# Designing a Minibinder Against a Zn-Ribbon Protein

The target was a DUF2116 family Zn-ribbon domain-containing protein from Campylobacterota, possibly only one domain of it. The binder was a minibinder of 92 residues.

Target sequence: MSHCPFCKKKIAMSKAFCSRNCKENYFQLISIQVPKPFLKRIFVFCSHEEREKEIEKFANRHGWRLDLLKNKIDELAIDYGYRKEN

Starting binder sequence: GLSEKEVRRLIRKYRRKVFRARKKYIILIKIKDPKEKDEFAKALLKEVNVLMADIFEAILLTPDKKLKRQLKILQAEAKDVKNKVVRIREQQ

Backbone model:
Amino acid sequence: MSHCPFCKKKIAMSKAFCSRNCKENYFQLISIQVPKPFLKRIFVFCSHEEREKEIEKFANRHGWRLDLLKNKIDELAIDYGYRKEN
Amino acid sequence: GLSEKEVRRLIRKYRRKVFRARKKYIILIKIKDPKEKDEFAKALLKEVNVLMADIFEAILLTPDKKLKRQLKILQAEAKDVKNKVVRIREQQ
Repeated sequence: MSHCPFCKKKIAMSKAFCSRNCKENYFQLISIQVPKPFLKRIFVFCSHEEREKEIEKFANRHGWRLDLLKNKIDELAIDYGYRKEN
Repeated sequence: GLSEKEVRRLIRKYRRKVFRARKKYIILIKIKDPKEKDEFAKALLKEVNVLMADIFEAILLTPDKKLKRQLKILQAEAKDVKNKVVRIREQQ
């Protein structure tokens, strides 16, 4: 048995993902790249409302799920010191 | 893992899908109406994202190094279309 990289459920050894949805979501997750200048702009020069709007635009432009992008940005923000880990 | 026969079938299939995506990009650049252009770009972007995810899965399941390399080339070609479509959407 192997495990789906996205949802972690057990799957047959012949499969890479448990579903088409998990495959597509996992691929988005590893494909998301957030440029450092974009991070700086949204955390240093944008209000909270402006930041949310910019993140929505960025997700839409690349065809990414907004929640996956937000999670990645939160992770990067902690890594780069824009936010504290809770 | 996938057999050689299965992988060769997928390579043919994905080669056709990359070709179709390229043709759709040529249509996209000729669209004049900004709203129509963005809706077409959005649909094409979704199509290419799905194609890239499918190729990624095939790469993971393909043990043969030569066939895996062919799939990686198709992945790069699909990514090129995606980058071009994203660039169009950035101009909106």

## The site and the starting interface

The site combined three kinds of surface. Phe17, Tyr26, Phe27 and Ile30 of the target formed a greasy, largely aromatic patch. Arg20 and Lys23 supplied positive charge beside it, with Glu24 close by. Further along the chain, Asn60, Arg61, His62 and Gly63 made a more polar stretch.

The binder met this site with its helices 2 and 3. On helix 2, Phe56 packed against the aromatic patch, Met52 lay on Phe27, and Asp54 and Glu57 formed salt bridges with the basic residues. Leu45 packed on His62 and Gly63, while the Asn49 side chain hydrogen-bonded to the His62 backbone. On helix 3, Val86 packed on His62, and Arg89 and Glu90 met Arg61.

Nothing here was measured in a laboratory: the structures were modelled, and each effect was called from how favorable the model judged the interface to be. Each step was compared with the reference, meaning the best design so far.

## The Asn60 and Arg61 edge

Step 1 made two swaps on helix 3 of the starting design, Arg87 to Phe and Arg89 to Leu. The predicted grip of the double variant on the target loosened. Arg89 had packed on the target's Arg61 and used its side chain to hydrogen-bond to the Asn60 backbone; Leu89 kept only the packing. Residue 87 had no steady target contact before or after. The lost hydrogen bond may have contributed, but the two swaps could not be separated. The starting design remained the reference.

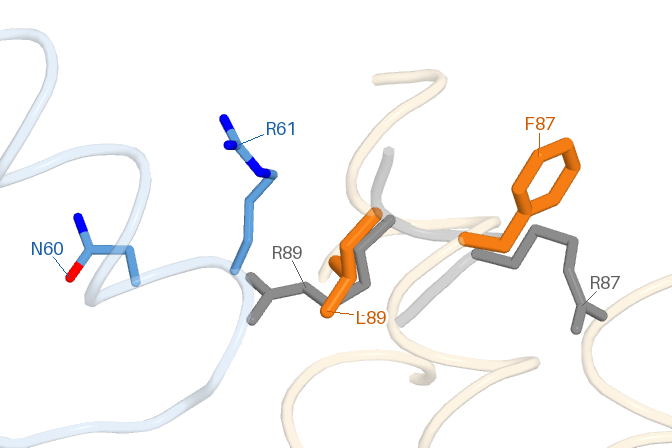
Close-up of Arg89 to Leu and Arg87 to Phe, with the old side chains in gray, the new ones in orange and target residues Asn60 and Arg61 in blue. Dashes in these pictures mark polar contacts in a single prediction; some don't hold up in repeat predictions, and the text doesn't count them.

Step 2 paired Arg89 to Leu with a helix 2 swap, Lys42 to Gln. The pair was a predicted gain for binding. Leu89 again lost the bond to Asn60 and kept its packing on Arg61, so that loss alone did not settle the outcome. Gln42 now lightly touched Asn60, where Lys42 had made no steady contact. The binder's Lys82 also gained packing on His62 and a side-chain hydrogen bond to its backbone. Removing two positive charges near Arg61 plausibly eased repulsion. This design became the reference.

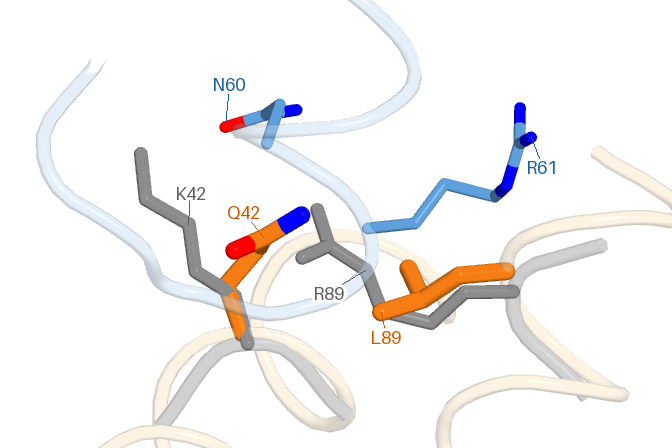
Close-up of Arg89 to Leu and Lys42 to Gln, with target residues Asn60 and Arg61.

## Phe27 and the His62–Gly63 stretch

Step 3 introduced Asp38 to Glu and Met52 to Arg, both on helix 2. In silico, the combination was expected to lower affinity for the target. Residue 38 touched nothing steadily in either form. Arg52 still packed on Phe27, as Met52 had, but it placed a positive charge in a region that already held the target's Arg20 and Lys23, a likely handicap. Lys82 also exchanged its bond to the His62 backbone for one to the His62 side chain. The reference stayed as it was.

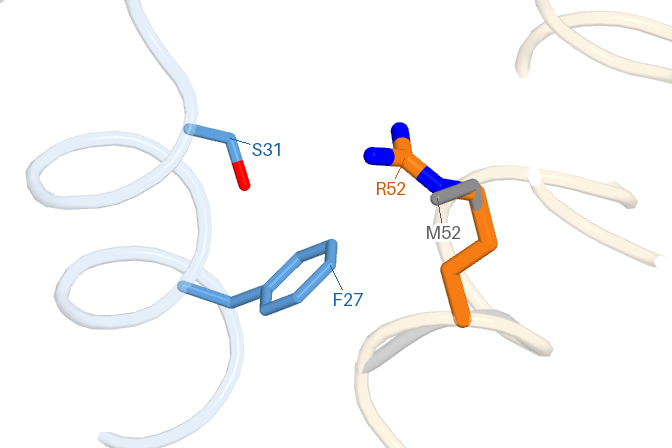
Close-up of Met52 to Arg, with target residues Phe27 and Ser31.

Step 4 tried Leu45 to Tyr and Leu60 to Ala on helix 2. Per the run, this pair appeared to compromise predicted binding severely. In the reference, Leu45 packed on His62 and Gly63, and Leu60 on Ala16 and Phe17. The model could not place the variant reliably, so its new contacts cannot be read. Tyr45 may have been too bulky, and Ala60 too small to fill the space beside Phe17, but neither can be blamed separately. The reference was unchanged.

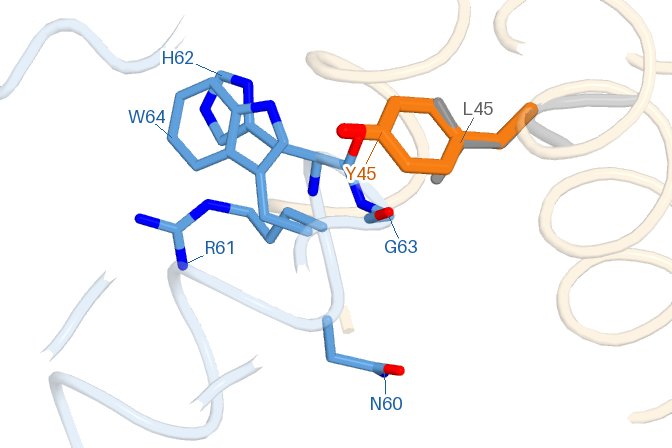
Close-up of Leu45 to Tyr, laid onto the earlier design's pose, with target residues Asn60, Arg61, His62, Gly63 and Trp64.

Step 5 combined Met52 to Arg, seen in step 3, with Lys82 to His on helix 3. The predicted grip of this variant on the target loosened greatly. Arg52 again packed on Phe27, but Asp54 lost its salt bridge with Arg20. His82 only grazed His62, without the hydrogen bond Lys82 had made to its backbone. The shorter side chain probably could not replace lysine's reach, though the swaps' shares remain unknown. The reference was kept.

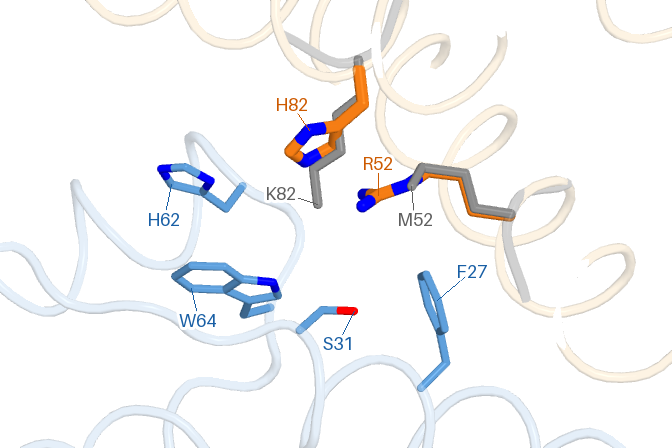
Close-up of Met52 to Arg and Lys82 to His, with target residues Phe27, Ser31, His62 and Trp64.

Step 6 brought back Asp38 to Glu, this time with Leu45 to Ala. The pair was a predicted gain for binding. Glu38 still had no steady contact. Ala45 traded leucine's packing on His62 and Gly63 for faint touches on Arg61, His62 and Gly63, while Asn49 gained a side-chain hydrogen bond to the Gly63 backbone. Perhaps the smaller residue allowed a closer polar fit. This design became the new reference, carrying both swaps forward.

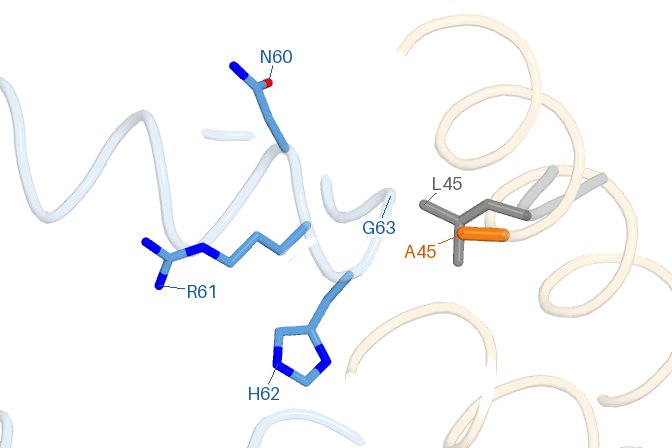
Close-up of Leu45 to Ala, with target residues Asn60, Arg61, His62 and Gly63.

## Around Arg61, His62 and Glu24

Step 7 made Ala41 to Gly on helix 2 and Gln92 to Asn in the loop at the chain's end. In silico, the two together were expected to raise affinity for the target. Residue 41 had no steady contact in either form, and Asn92 merely brushed Arg61. The larger changes came elsewhere: Glu38 formed a salt bridge with Arg61, Gln42 packed on Asn60, and the backbone of Leu89 hydrogen-bonded to Arg61. The opposite charges of Glu38 and Arg61 offer a reasonable explanation, but not which swap brought them together. This design became the reference.

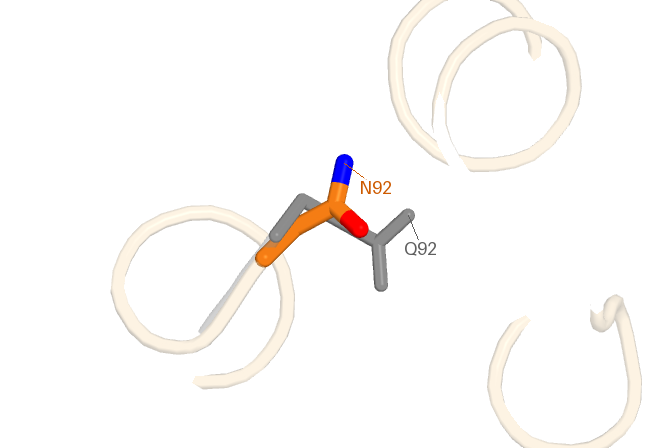
Close-up of Gln92 to Asn, with no target residue close enough to be drawn.

Step 8 tested Ala53 to Trp on helix 2 with Lys82 to Glu on helix 3. Per the run, the pair appeared to compromise predicted binding severely. Ala53 had packed on Glu24 and Phe27, and Lys82 had held His62. No reliable placement emerged for the variant. Tryptophan was probably too large for alanine's place, while glutamate removed lysine's positively charged group; either could have done the damage. The reference stood.

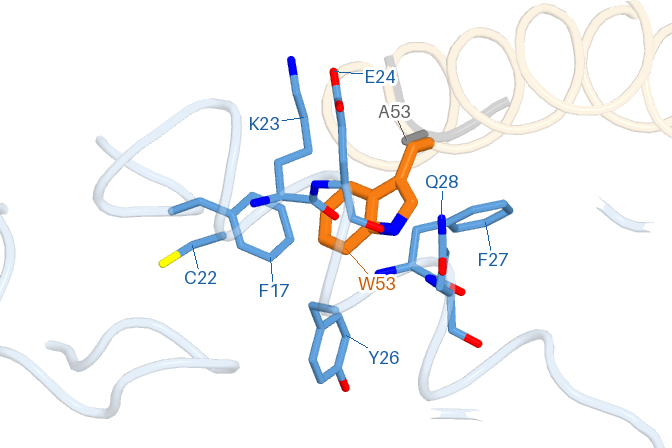
Close-up of Ala53 to Trp, laid onto the earlier design's pose, with target residues Phe17, Cys22, Lys23, Glu24, Tyr26, Phe27 and Gln28.

Step 9 changed two neighbors on helix 3, Arg87 to Val and Ile88 to Val. The predicted grip of the variant neither tightened nor loosened appreciably. None of these side chains, old or new, had a steady target contact, which fits the small effect. The reference was not replaced.

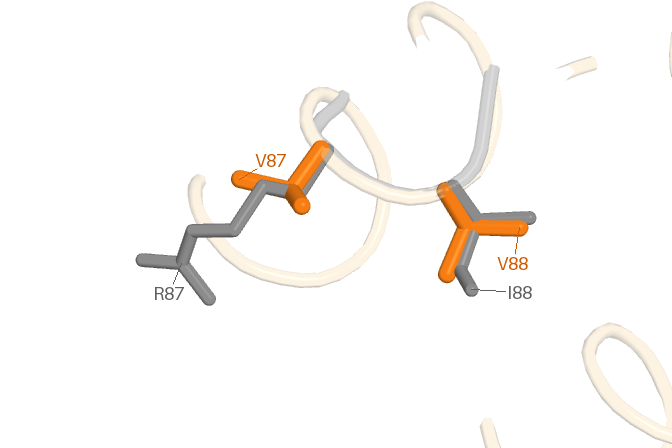
Close-up of Arg87 to Val and Ile88 to Val, with no target residue close enough to be drawn.

Step 10 introduced Lys82 to Ser and Asn92 to Glu. The pair was a large predicted loss for binding. Ser82 lost both the packing on His62 and the bond to its backbone, probably because it was too short. Glu92 had no steady contact with Arg61 despite its opposite charge. The Glu38 salt bridge and the Leu89 backbone bond to Arg61 also disappeared, while Glu90 gained packing there. The reference was retained.

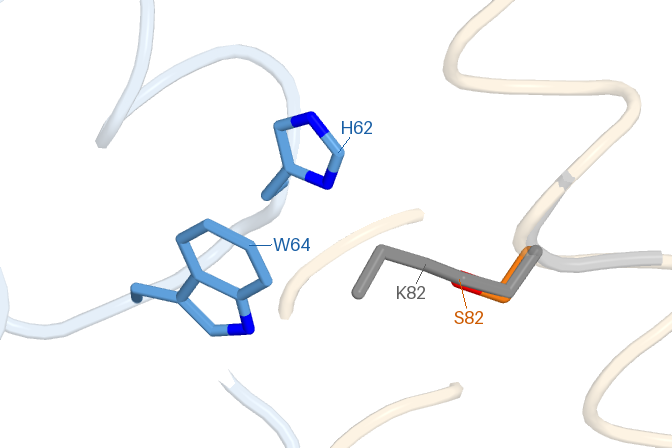
Close-up of Lys82 to Ser, with target residues His62 and Trp64.

## The aromatic patch, the basic patch and the more distant positions

Step 11 combined Phe56 to Val on helix 2 with Gln75 to Tyr on helix 3. In silico, this was expected to lower affinity for the target. Phe56 had packed on Phe17, Tyr26, Phe27 and Ile30; Val56 kept only Phe27, plausibly because it was smaller. Tyr75 packed on Phe27, which Gln75 had only brushed. Asn49 and Leu60 gained contacts with Phe27 and Ala16, but Val50 and Ala53 lost theirs with Glu24. The reference was unaltered.

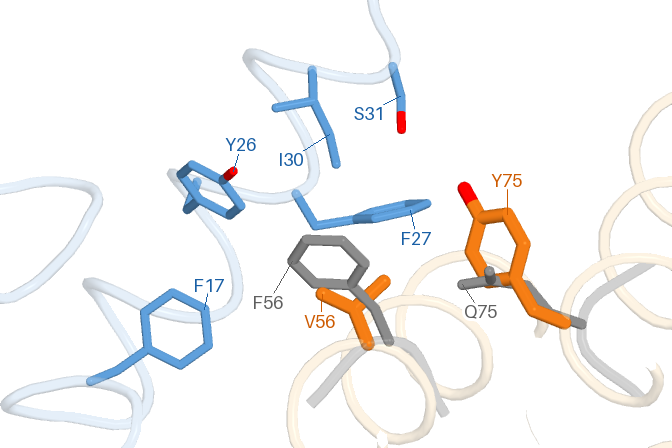
Close-up of Phe56 to Val and Gln75 to Tyr, with target residues Phe17, Tyr26, Phe27, Ile30 and Ser31.

Step 12 made Ala45 to Asp and Asp54 to Asn on helix 2. Per the run, the pair appeared to compromise predicted binding severely. Asp54 had formed salt bridges with Arg20 and Lys23, which neutral asparagine could not reproduce. Ala45 had only grazed the Arg61–Gly63 stretch. The variant had no dependable pose, so the effect of Asp45 remains unclear. The reference held.

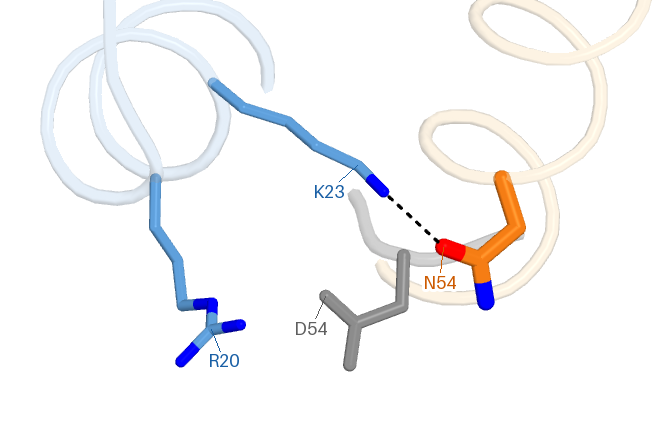
Close-up of Asp54 to Asn, with target residues Arg20 and Lys23.

Step 13 changed Ala76 to Ser and Glu77 to Gln on helix 3. The predicted grip of the variant stayed about the same. Neither position had a steady target contact before or after, so a small effect is unsurprising. The reference was kept.

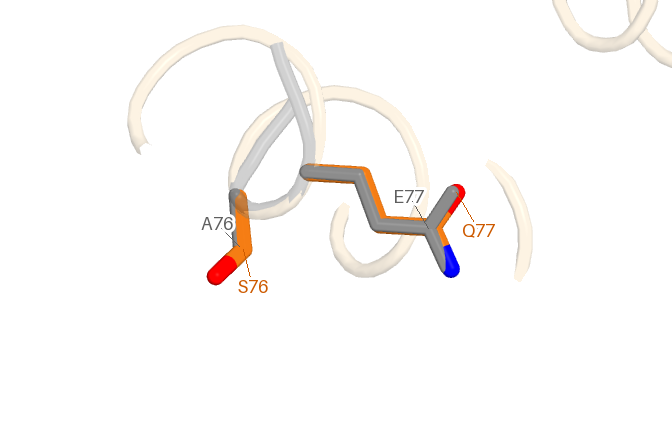
Close-up of Ala76 to Ser and Glu77 to Gln, with no target residue close enough to be drawn.

Step 14 moved to helix 1, with Tyr14 to Phe and Phe19 to Arg. The pair was predicted to be binding-neutral. Even the marked change from aromatic to charged at residue 19 took place without steady target contact in either form. The reference remained in place.

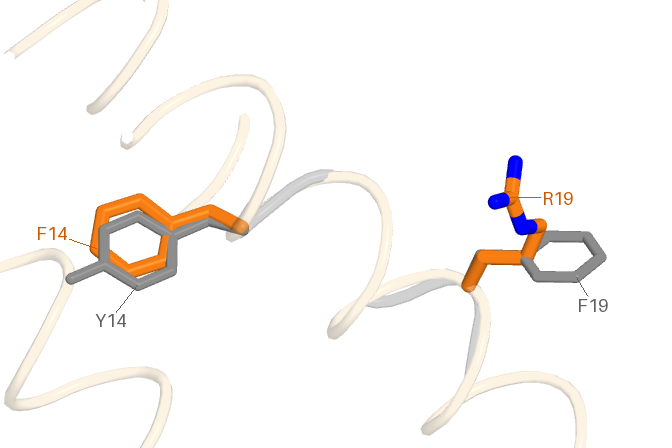
Close-up of Tyr14 to Phe and Phe19 to Arg, with no target residue close enough to be drawn.

## Asn60, Phe17 and Phe27 revisited

Step 15 paired Gln42 to Leu with Gln75 to Asp. In silico, the variant was expected to lower affinity for the target by a large margin. Leu42 still packed on Asn60, but Asp75 lost the light touch on Phe27. Glu38's salt bridge and Leu89's backbone bond to Arg61 vanished, as did Lys46's packing on Gly63; Glu90 gained packing on Arg61. Losing the charge pairing probably hurt, though the contacts do not show which swap caused it. The reference was unchanged.

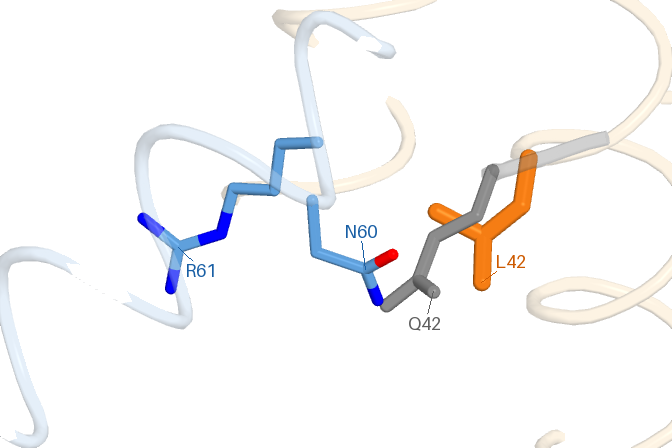
Close-up of Gln42 to Leu, with target residues Asn60 and Arg61.

Step 16 replaced two greasy residues with polar ones, Phe56 to Thr on helix 2 and Val86 to Asn on helix 3. Per the run, this appeared to compromise predicted binding severely. Phe56 had covered the aromatic patch and Val86 had packed on His62. The model gave no trustworthy pose, but the loss of greasy surface is a likely contributor. The reference survived.

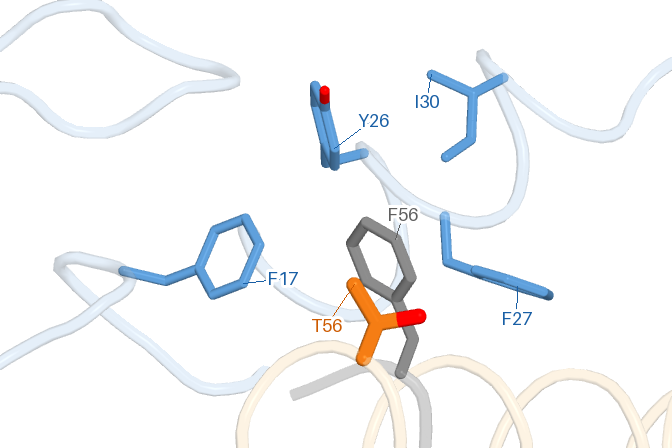
Close-up of Phe56 to Thr, with target residues Phe17, Tyr26, Phe27 and Ile30.

The overall best was therefore the design from step 7. It carried Asp38 to Glu, Ala41 to Gly, Lys42 to Gln, Leu45 to Ala, Arg89 to Leu and Gln92 to Asn, and was predicted to bind far better than the starting design.

Final binder sequence: GLSEKEVRRLIRKYRRKVFRARKKYIILIKIKDPKEKEEFGQALAKEVNVLMADIFEAILLTPDKKLKRQLKILQAEAKDVKNKVVRILEQN

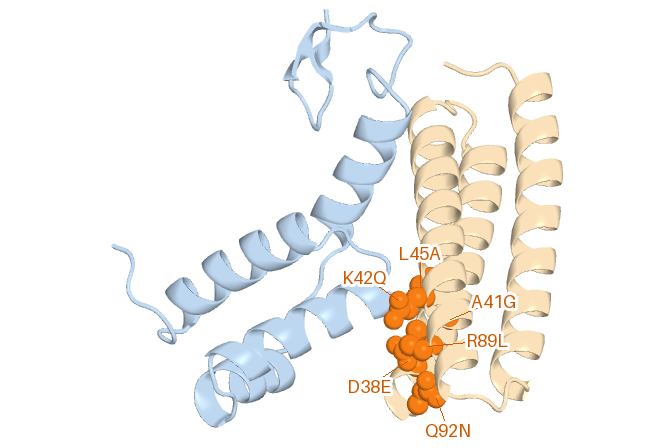
The whole final complex, with the target in pale blue, the binder in pale orange and the side chains that differ from the start as orange spheres.

## What this target wants from a binder

The predictions favored a large aromatic residue at binder position 56, facing Phe17, Tyr26, Phe27 and Ile30. Both smaller replacements accompanied losses, though each came with a second swap. Met52 suited Phe27; arginine there appeared in two losing pairs. Ala53 and Leu60 also seemed worth keeping, on the thinner evidence of one paired test each.

Acidic side chains suited the target's basic residues: Asp54 for Arg20 and Lys23, Glu57 for Lys23, and Glu38 for Arg61. Glu57 was never varied, and Asp54 only alongside another swap. Acid was not helpful everywhere, since Glu82, Glu92, Asp45 and Asp75 all appeared in losing pairs.

At His62, the predictions favored a long, positively charged lysine at position 82. Histidine, glutamate and serine each accompanied a large loss, always with a partner swap. Val86 and Asn49 supported the same region, and position 45 did best with small, uncharged alanine. Near Asn60 and Arg61, Gln42 and Leu89 belonged to the best design, although their separate contributions were not isolated.

Changes at positions 14, 19, 76, 77 and 88 made little predicted difference in the pairs tested. Position 87 accepted valine, but phenylalanine there was part of a losing pair, so lack of contact did not guarantee freedom. The predictions advise keeping the greasy center, matching charge with opposite charge, and avoiding bulk or misplaced charge where the fit is close.